How can one binder surface suit both oily side chains and the charged groups beside them? That is the problem posed by this site on an Enterococcus PTS EIIA type-2 domain-containing protein, where covering hydrocarbon risks cutting nearby charges off from water. Nothing here is measured in the laboratory: the structures and binding effects are all computed.

The target: MNDNLIQLFSETEISNREEAYEFISSQLFSQGSAEALLLKHALYEREETGNIQIDEGVILPHIESELVNQSFVAIIQPKARIQYWSSEIANIELLIVILLSPNESEEGKHKIIDFMRKLADEEFVDRLKTIKTI

The starting binder, a nanobody: EVQLVESGGGLVQPGGSLTLSCAASGSFDALIWTAWYRQAPGKKRELVAGITPGGRAWYMDSVKGRFTISRDNAKNSVYLQMNSLRAEDTAVYYCAALLAGGLKIIQYWGQGTLVTVSS

Folding the sequences together gives this model.
């Protein structure tokens, strides 16, 4: 459903990067499937091209992939801060995940574009740290 | 179609100062963040400082208190003020930006500007 393009996951039990990418991939594919493994690999590969941190304690894992049938935005609030993510990223309190479909519908495009524009507003990003409903 | 152009690099003595500039041009919907990276010879590129469009900044530990990142939203420009420079700050410095355009979120890199700290 188009209303599921942007989803909130509160109080998640994620304590490191591997657990985070496993959680993300499991929202789209069965655990251990070829698609899940490919999606996780793509997320790791994205970090090789640049830092994903966009604010203090906030990271933006994002990819565009043919694996993604419908674009998906996950706002993930871990139960406890992720102390260590990588050599350059620590103490994470918010993950904003964007998985883009290259074939997204026009209505979906508008929602995702609007969301992406709001990422430039640090007040909006701050609100995402504590919201209880989308 | 988006270009990042750095300037301001050069040779400076230890304890000296430099200001790096990065101007963004081209067509995009939103600037999500900008950052400065550096790469010393034989080392991997590392994040130095990042800044949000609203001006909130973060720094790697070794430059805290010495470097300041700032931005001018009207000019789509970001600056890195480098004070109390040390030999270990010698590197090629790269501007990077994460930009949204349509359904694309793309990280762009500048060409790099060399900073040499030497007696």
């Amino acid at each position: 459903m188009n209303d599921n393009l942007i989803q909130l996951f509160s109080e998640t039990e994620i304590s490191n990067r591997e657990e985070a990418y496993e959680f993300i991939s499991s929202q789209l594919f069965s655990q251990g499937s070829a698609e899940a493994l490919l999606l996780k690999h793509a997320l790791y590969e994205r970090e090789e091209t640049g830092n994903i941190q966009i604010d203090e304690g906030v990271i933006l894992p994002h990819i565009e992939s043919e694996l993604v049938n419908q674009s998906f935005v996950a706002i993930i609030q871990p139960k406890a801060r992720i102390q260590y993510w990588s050599s350059e990223i620590a103490n994470i309190e918010l993950l904003i995940v964007i998985l883009l479909s290259p074939n997204e519908s026009e209505e979906g495009k508008h929602k995702i574009i609007d969301f992406m524009r709001k990422l430039a507003d640090e007040e909006f990003v701050d609100r995402l740290k504590t919201i209880k409903t989308i | 179609e988006v270009q990042l152009v750095e300037s301001g690099g050069g040779l400076v003595q230890p304890g000296g100062s430099l200001t790096l500039s990065c101007a963004a041009s081209g067509s995009f919907d939103a600037l999500i963040w900008t950052a400065w990276y550096r790469q010393a010879p034989g080392k991997k590129r590392e994040l130095v400082a990042g800044i949000t469009p609203g001006g909130r900044a973060w720094y790697m530990d070794s430059v805290k208190g010495r470097f300041t990142i700032s931005r001018d939203n009207a000019k789509n420009s970001v600056y890195l003020q480098m004070n109390s420079l040390r030999a270990e700050d010698t590197a090629v410095y790269y501007c990077a930006a994460l930009l949204a355009g349509g359904l694309k979120i793309i990280q762009y890199w500048g060409q790099g500007t060399l900073v040499t700290v030497s007696s």

Numbering is sequential along each chain, with no antibody scheme. Replacements are always in the binder, and each mutant is compared with the parent, the best design so far.

## A ring in CDR3

What does I105->F do? Predicted binding is improved, and this mutant becomes the parent. Isoleucine lies against target H62 and M116; phenylalanine keeps both and reaches L60. The ring probably fills this largely nonpolar patch better, although binder K104 loses its salt bridge to target E64.

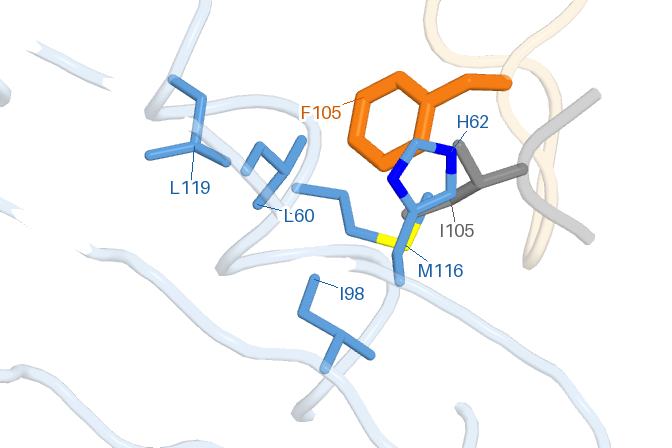
I105->F, with the old side chain gray, the new one orange, and target L60, H62, I98, M116 and L119 blue. Throughout, dashed lines are the polar contacts of just the one model drawn; the text follows the consensus of the predictions, so the two can differ.

## An isomer and an acid

How does I32->L + T52->D fare? The calculation strongly disfavors it. The parent's I32 touches target I54, L119 and A120, while its T52 hydrogen-bonds to target E122. The mutant cannot be placed reliably. Repulsion between acids is plausible, but the two replacements are not separated.

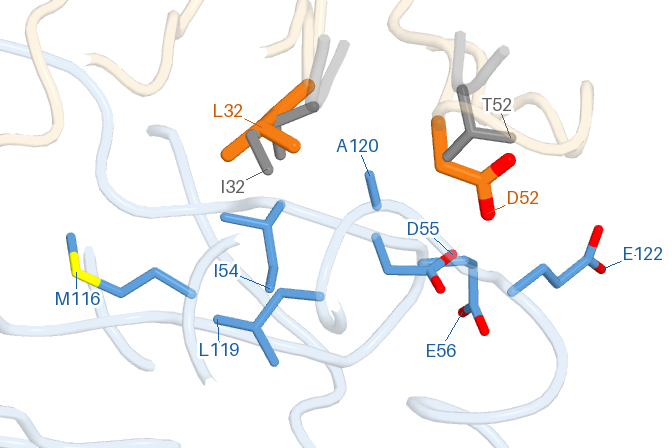
I32->L + T52->D near target I54, D55, L119 and E122.

## Phenylalanine at 56

Does R56->F matter? Predicted binding is essentially unchanged, so the parent stays. Arginine's salt bridges to target D55, E122 and D126 disappear, while the ring still rests against D55 and E56. That packing, with new contacts elsewhere, may compensate.

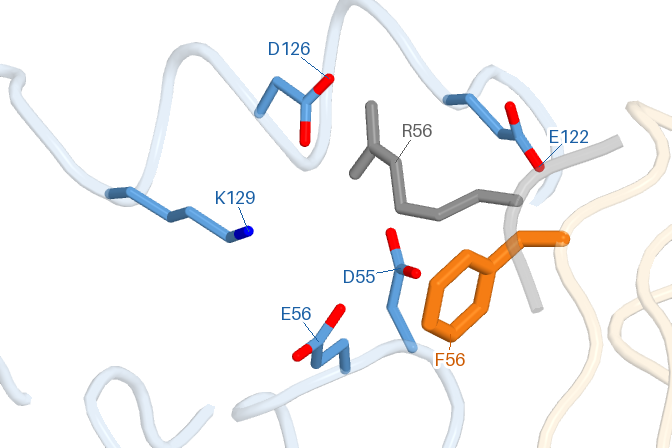
R56->F beside target D55, E56, E122, D126 and K129.

## Asparagine at 56

And R56->N? Predicted binding is greatly reduced, and arginine is retained. No dependable complex emerges. Since phenylalanine is tolerated, lost charge alone is a poor explanation; asparagine may be too small to supply the packing either.

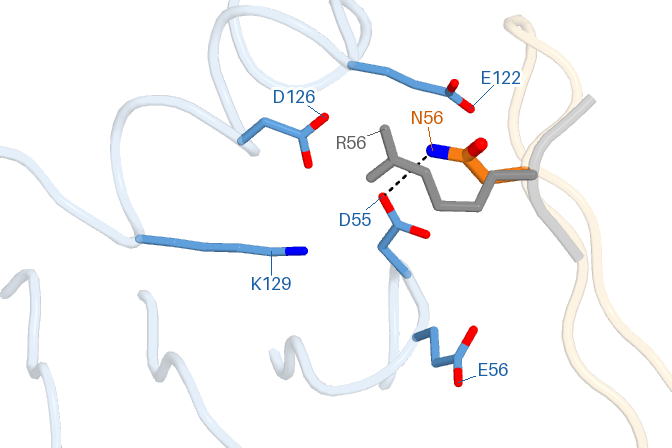
R56->N beside target D55, E56, E122, D126 and K129.

## A side chain at 102

What follows from G102->I? The calculation disfavors it. Glycine only grazes target I113 and M116, whereas isoleucine settles against I113. The contacts do not explain the loss, though a branched residue might strain the loop.

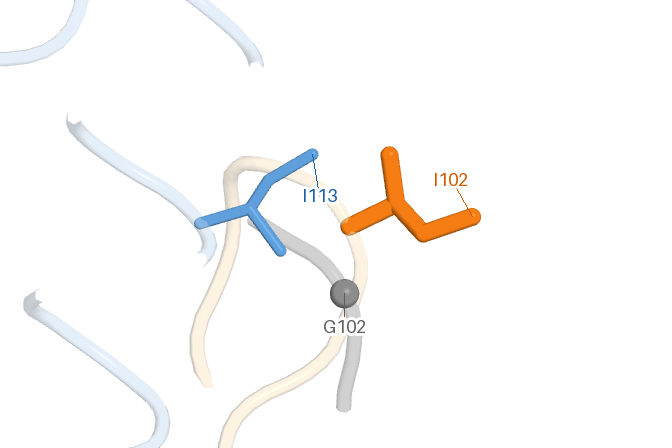
G102->I next to target I113.

## A ring in CDR1

What would you expect of I32->F? It is favored by the calculation and carried forward. Isoleucine's contacts with target I54, L119 and A120 vanish, and the ring finds no lasting partner. Binder W33, however, now reaches target L119 and A120 and hydrogen-bonds to the I54 backbone, suggesting an indirect benefit.

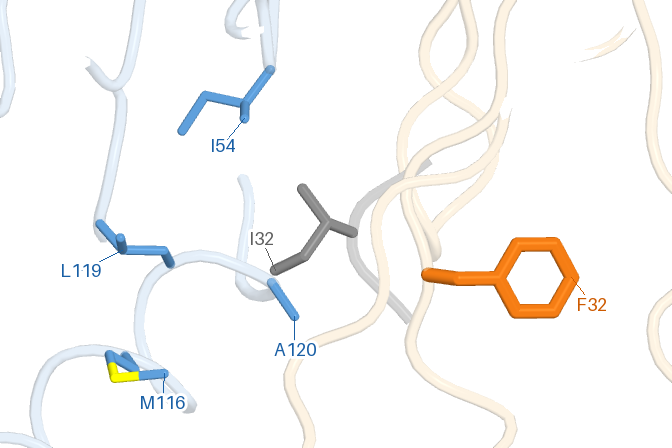
I32->F with target I54, M116, L119 and A120.

## Amide to acid

How does Q107->E compare? Predicted binding is reduced, so glutamine stays. Both residues touch target G50 and hydrogen-bond to the N51 backbone, but glutamate loses the bond to the N51 side chain. Binder W109 also loses hold of target T49 and G50. In this parent, those losses probably go uncompensated.

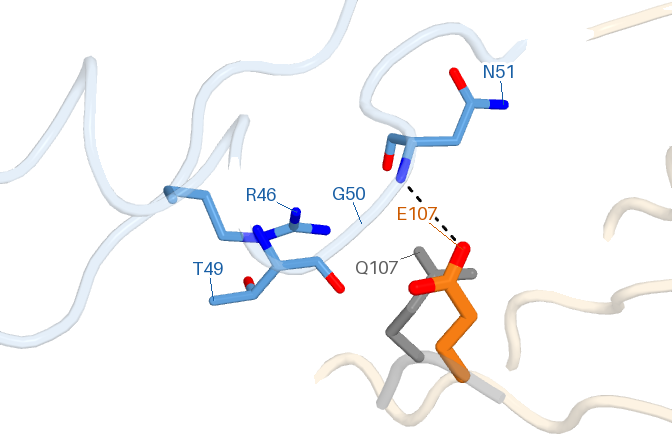
Q107->E near target R46, T49, G50 and N51.

## Two tyrosines

What happens with W33->Y + W58->Y? The pair is strongly disfavored by the calculation. Y58 preserves tryptophan's contacts along target Q53 to E56. Y33 still touches target I54, but gives up packing against L119 and A120, and its hydrogen bond moves from the I54 backbone to that of L119. Position 33 changes more, yet either replacement could be responsible.

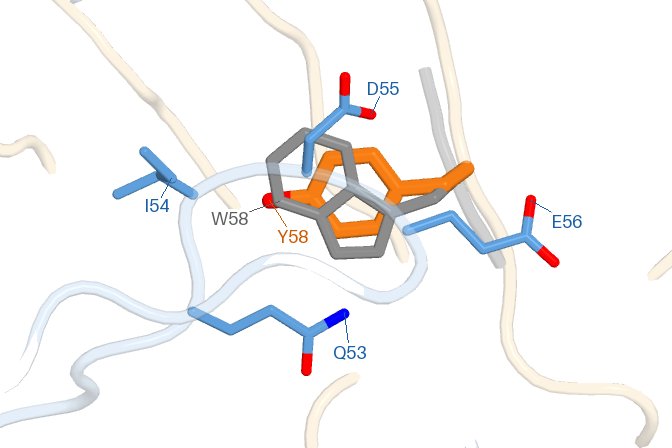
W58->Y against target Q53, I54, D55 and E56.

## The CDR2 proline

Where does P53->M lead? To sharply reduced predicted binding. Proline sits against target A120; methionine merely brushes E122. The binder shifts, and its F32 takes over target L119 and A120 from W33. Proline's rigidity may help hold the loop in position.

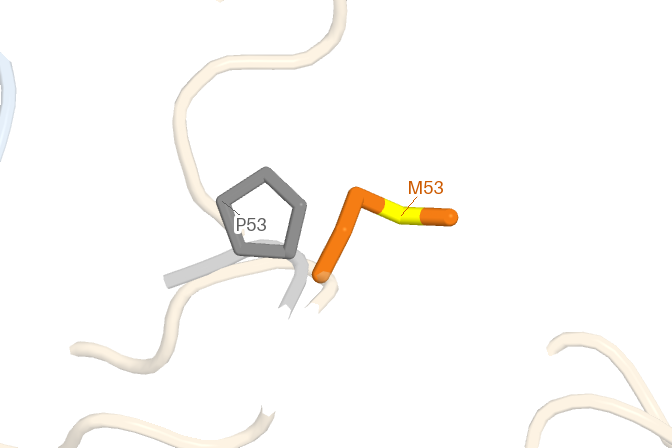
P53->M, with the old binder laid onto the new pose.

## Across two loops

What about G54->H + R56->V + G102->V? The calculation heavily disfavors this mutant and finds no credible placement for it. Two glycines that scarcely meet the target gain bulk, while the arginine pairing with target D55 and D126 is removed. Loop strain and lost contacts could both contribute.

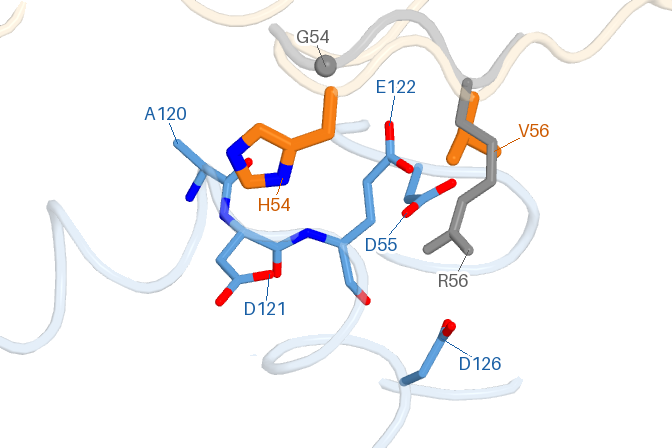
G54->H + R56->V laid onto the earlier design's pose, near target D55, A120, D121, E122 and D126.

## Opposite charges

How does W33->R + Q107->E turn out? Predicted binding is improved, and both enter the parent. R33 hydrogen-bonds to the backbone of target N51 and Q53 and leaves L119 and A120, while binder F32 gains target L60, M116 and L119. E107 trades glutamine's contacts at target G50 and N51 for a salt bridge with R46. Because Q107->E alone is disfavored, its effect may depend on R33, or R33 may outweigh its cost.

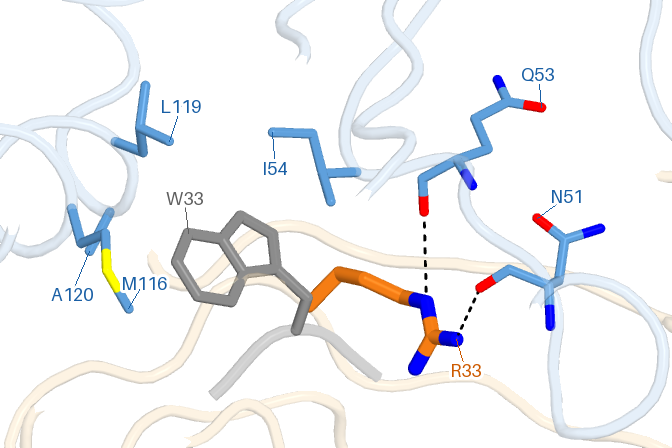
W33->R among target N51, Q53, I54, M116, L119 and A120.

## Larger residues in CDR3

What comes of G102->L + L103->F + F105->Y? Predicted binding is reduced, and the parent stands. L102 finds no stable partner, F103 adds target E104 to leucine's contacts, and Y105 loses target L100. A hydroxyl may suit that oily patch poorly, but no single replacement can be blamed.

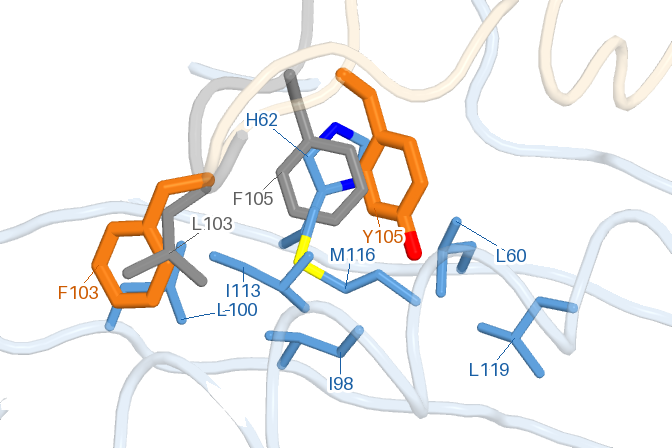
L103->F + F105->Y with target L60, H62, I98, L100, I113 and M116.

## Neighbors in CDR2

What is the effect of A57->H + W58->N? Predicted binding is reduced by a wide margin. Alanine hardly reaches target E56, but tryptophan covers Q53, I54 and D55. Neither new residue holds a contact, so losing the broad ring is a likely, though unisolated, cause.

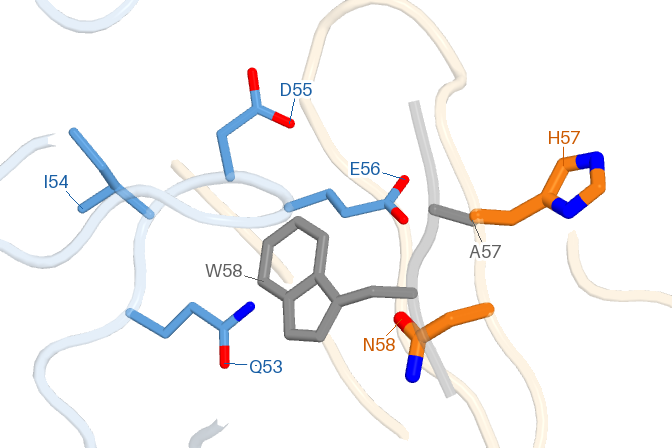
A57->H + W58->N near target Q53, I54, D55 and E56.

## CDR1 and CDR3 together

How does F32->I + L99->V + G101->Q fare? The calculation favors it, making it the parent. I32 keeps target I54 and L119, exchanging L60 and M116 for A120. Positions 99 and 101 have no persistent target contact before or after, yet binder A100 between them now meets target M116. CDR3 may be reshaped, but the credit belongs to the set.

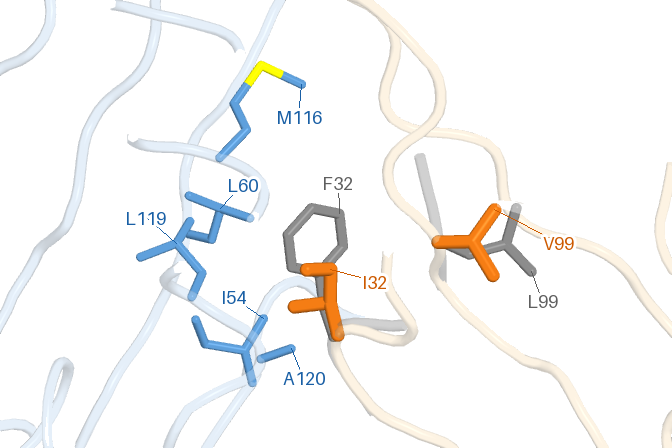
F32->I + L99->V with target I54, L60, M116, L119 and A120.

## One methyl group

Does T52->S make a difference? Predicted binding is about the same, and threonine is kept. Serine still touches target D55 but loses the packing and hydrogen bond with E122, which suggests that these are dispensable here.

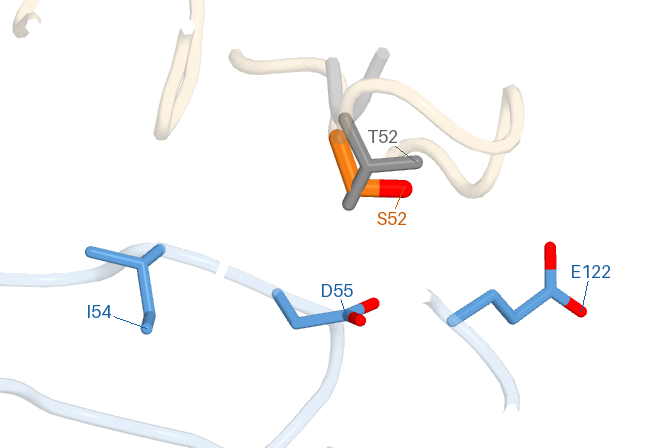
T52->S beside target I54, D55 and E122.

## What the target asks for

The best design carries W33->R + L99->V + G101->Q + I105->F + Q107->E, and its predicted binding is greatly improved over the start.

Its sequence: EVQLVESGGGLVQPGGSLTLSCAASGSFDALIRTAWYRQAPGKKRELVAGITPGGRAWYMDSVKGRFTISRDNAKNSVYLQMNSLRAEDTAVYYCAALVAQGLKFIEYWGQGTLVTVSS

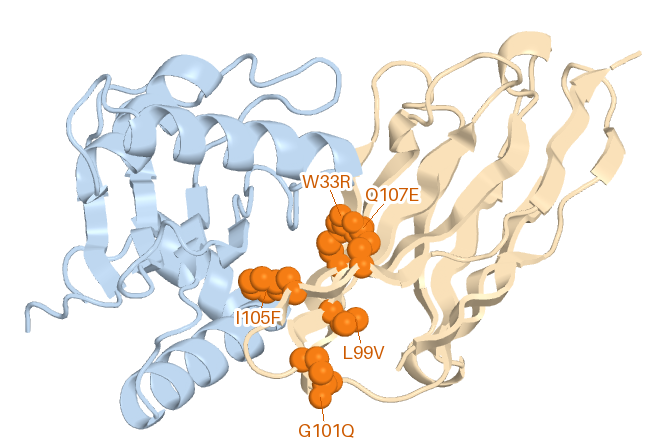
The final complex, with the target pale blue, the binder pale orange, and side chains that differ from the start as orange spheres.

The predictions favor hydrocarbon over the target's nonpolar surface: binder F105 against target L60, H62, I98 and M116, binder L103 against target I112 and I113, and binder I32 against target I54 and L119. Whether isoleucine or phenylalanine serves better at 32 may depend on its neighbors. Binder W58 supplies a broad ring over the target's Q53 to E56 loop.

Among the polar contacts, they favor binder R33 and E107 together, engaging the target's backbone and R46 respectively. Binder position 56 appears to need a large side chain, arginine or phenylalanine, while 52 accepts either small hydroxyl residue.

They argue against asparagine at 56, methionine for proline at 53, isoleucine for glycine at 102, and E107 on its own. An acid at 52, tyrosine at 105 and replacements of W58 also look unpromising, though that evidence comes only from combined replacements.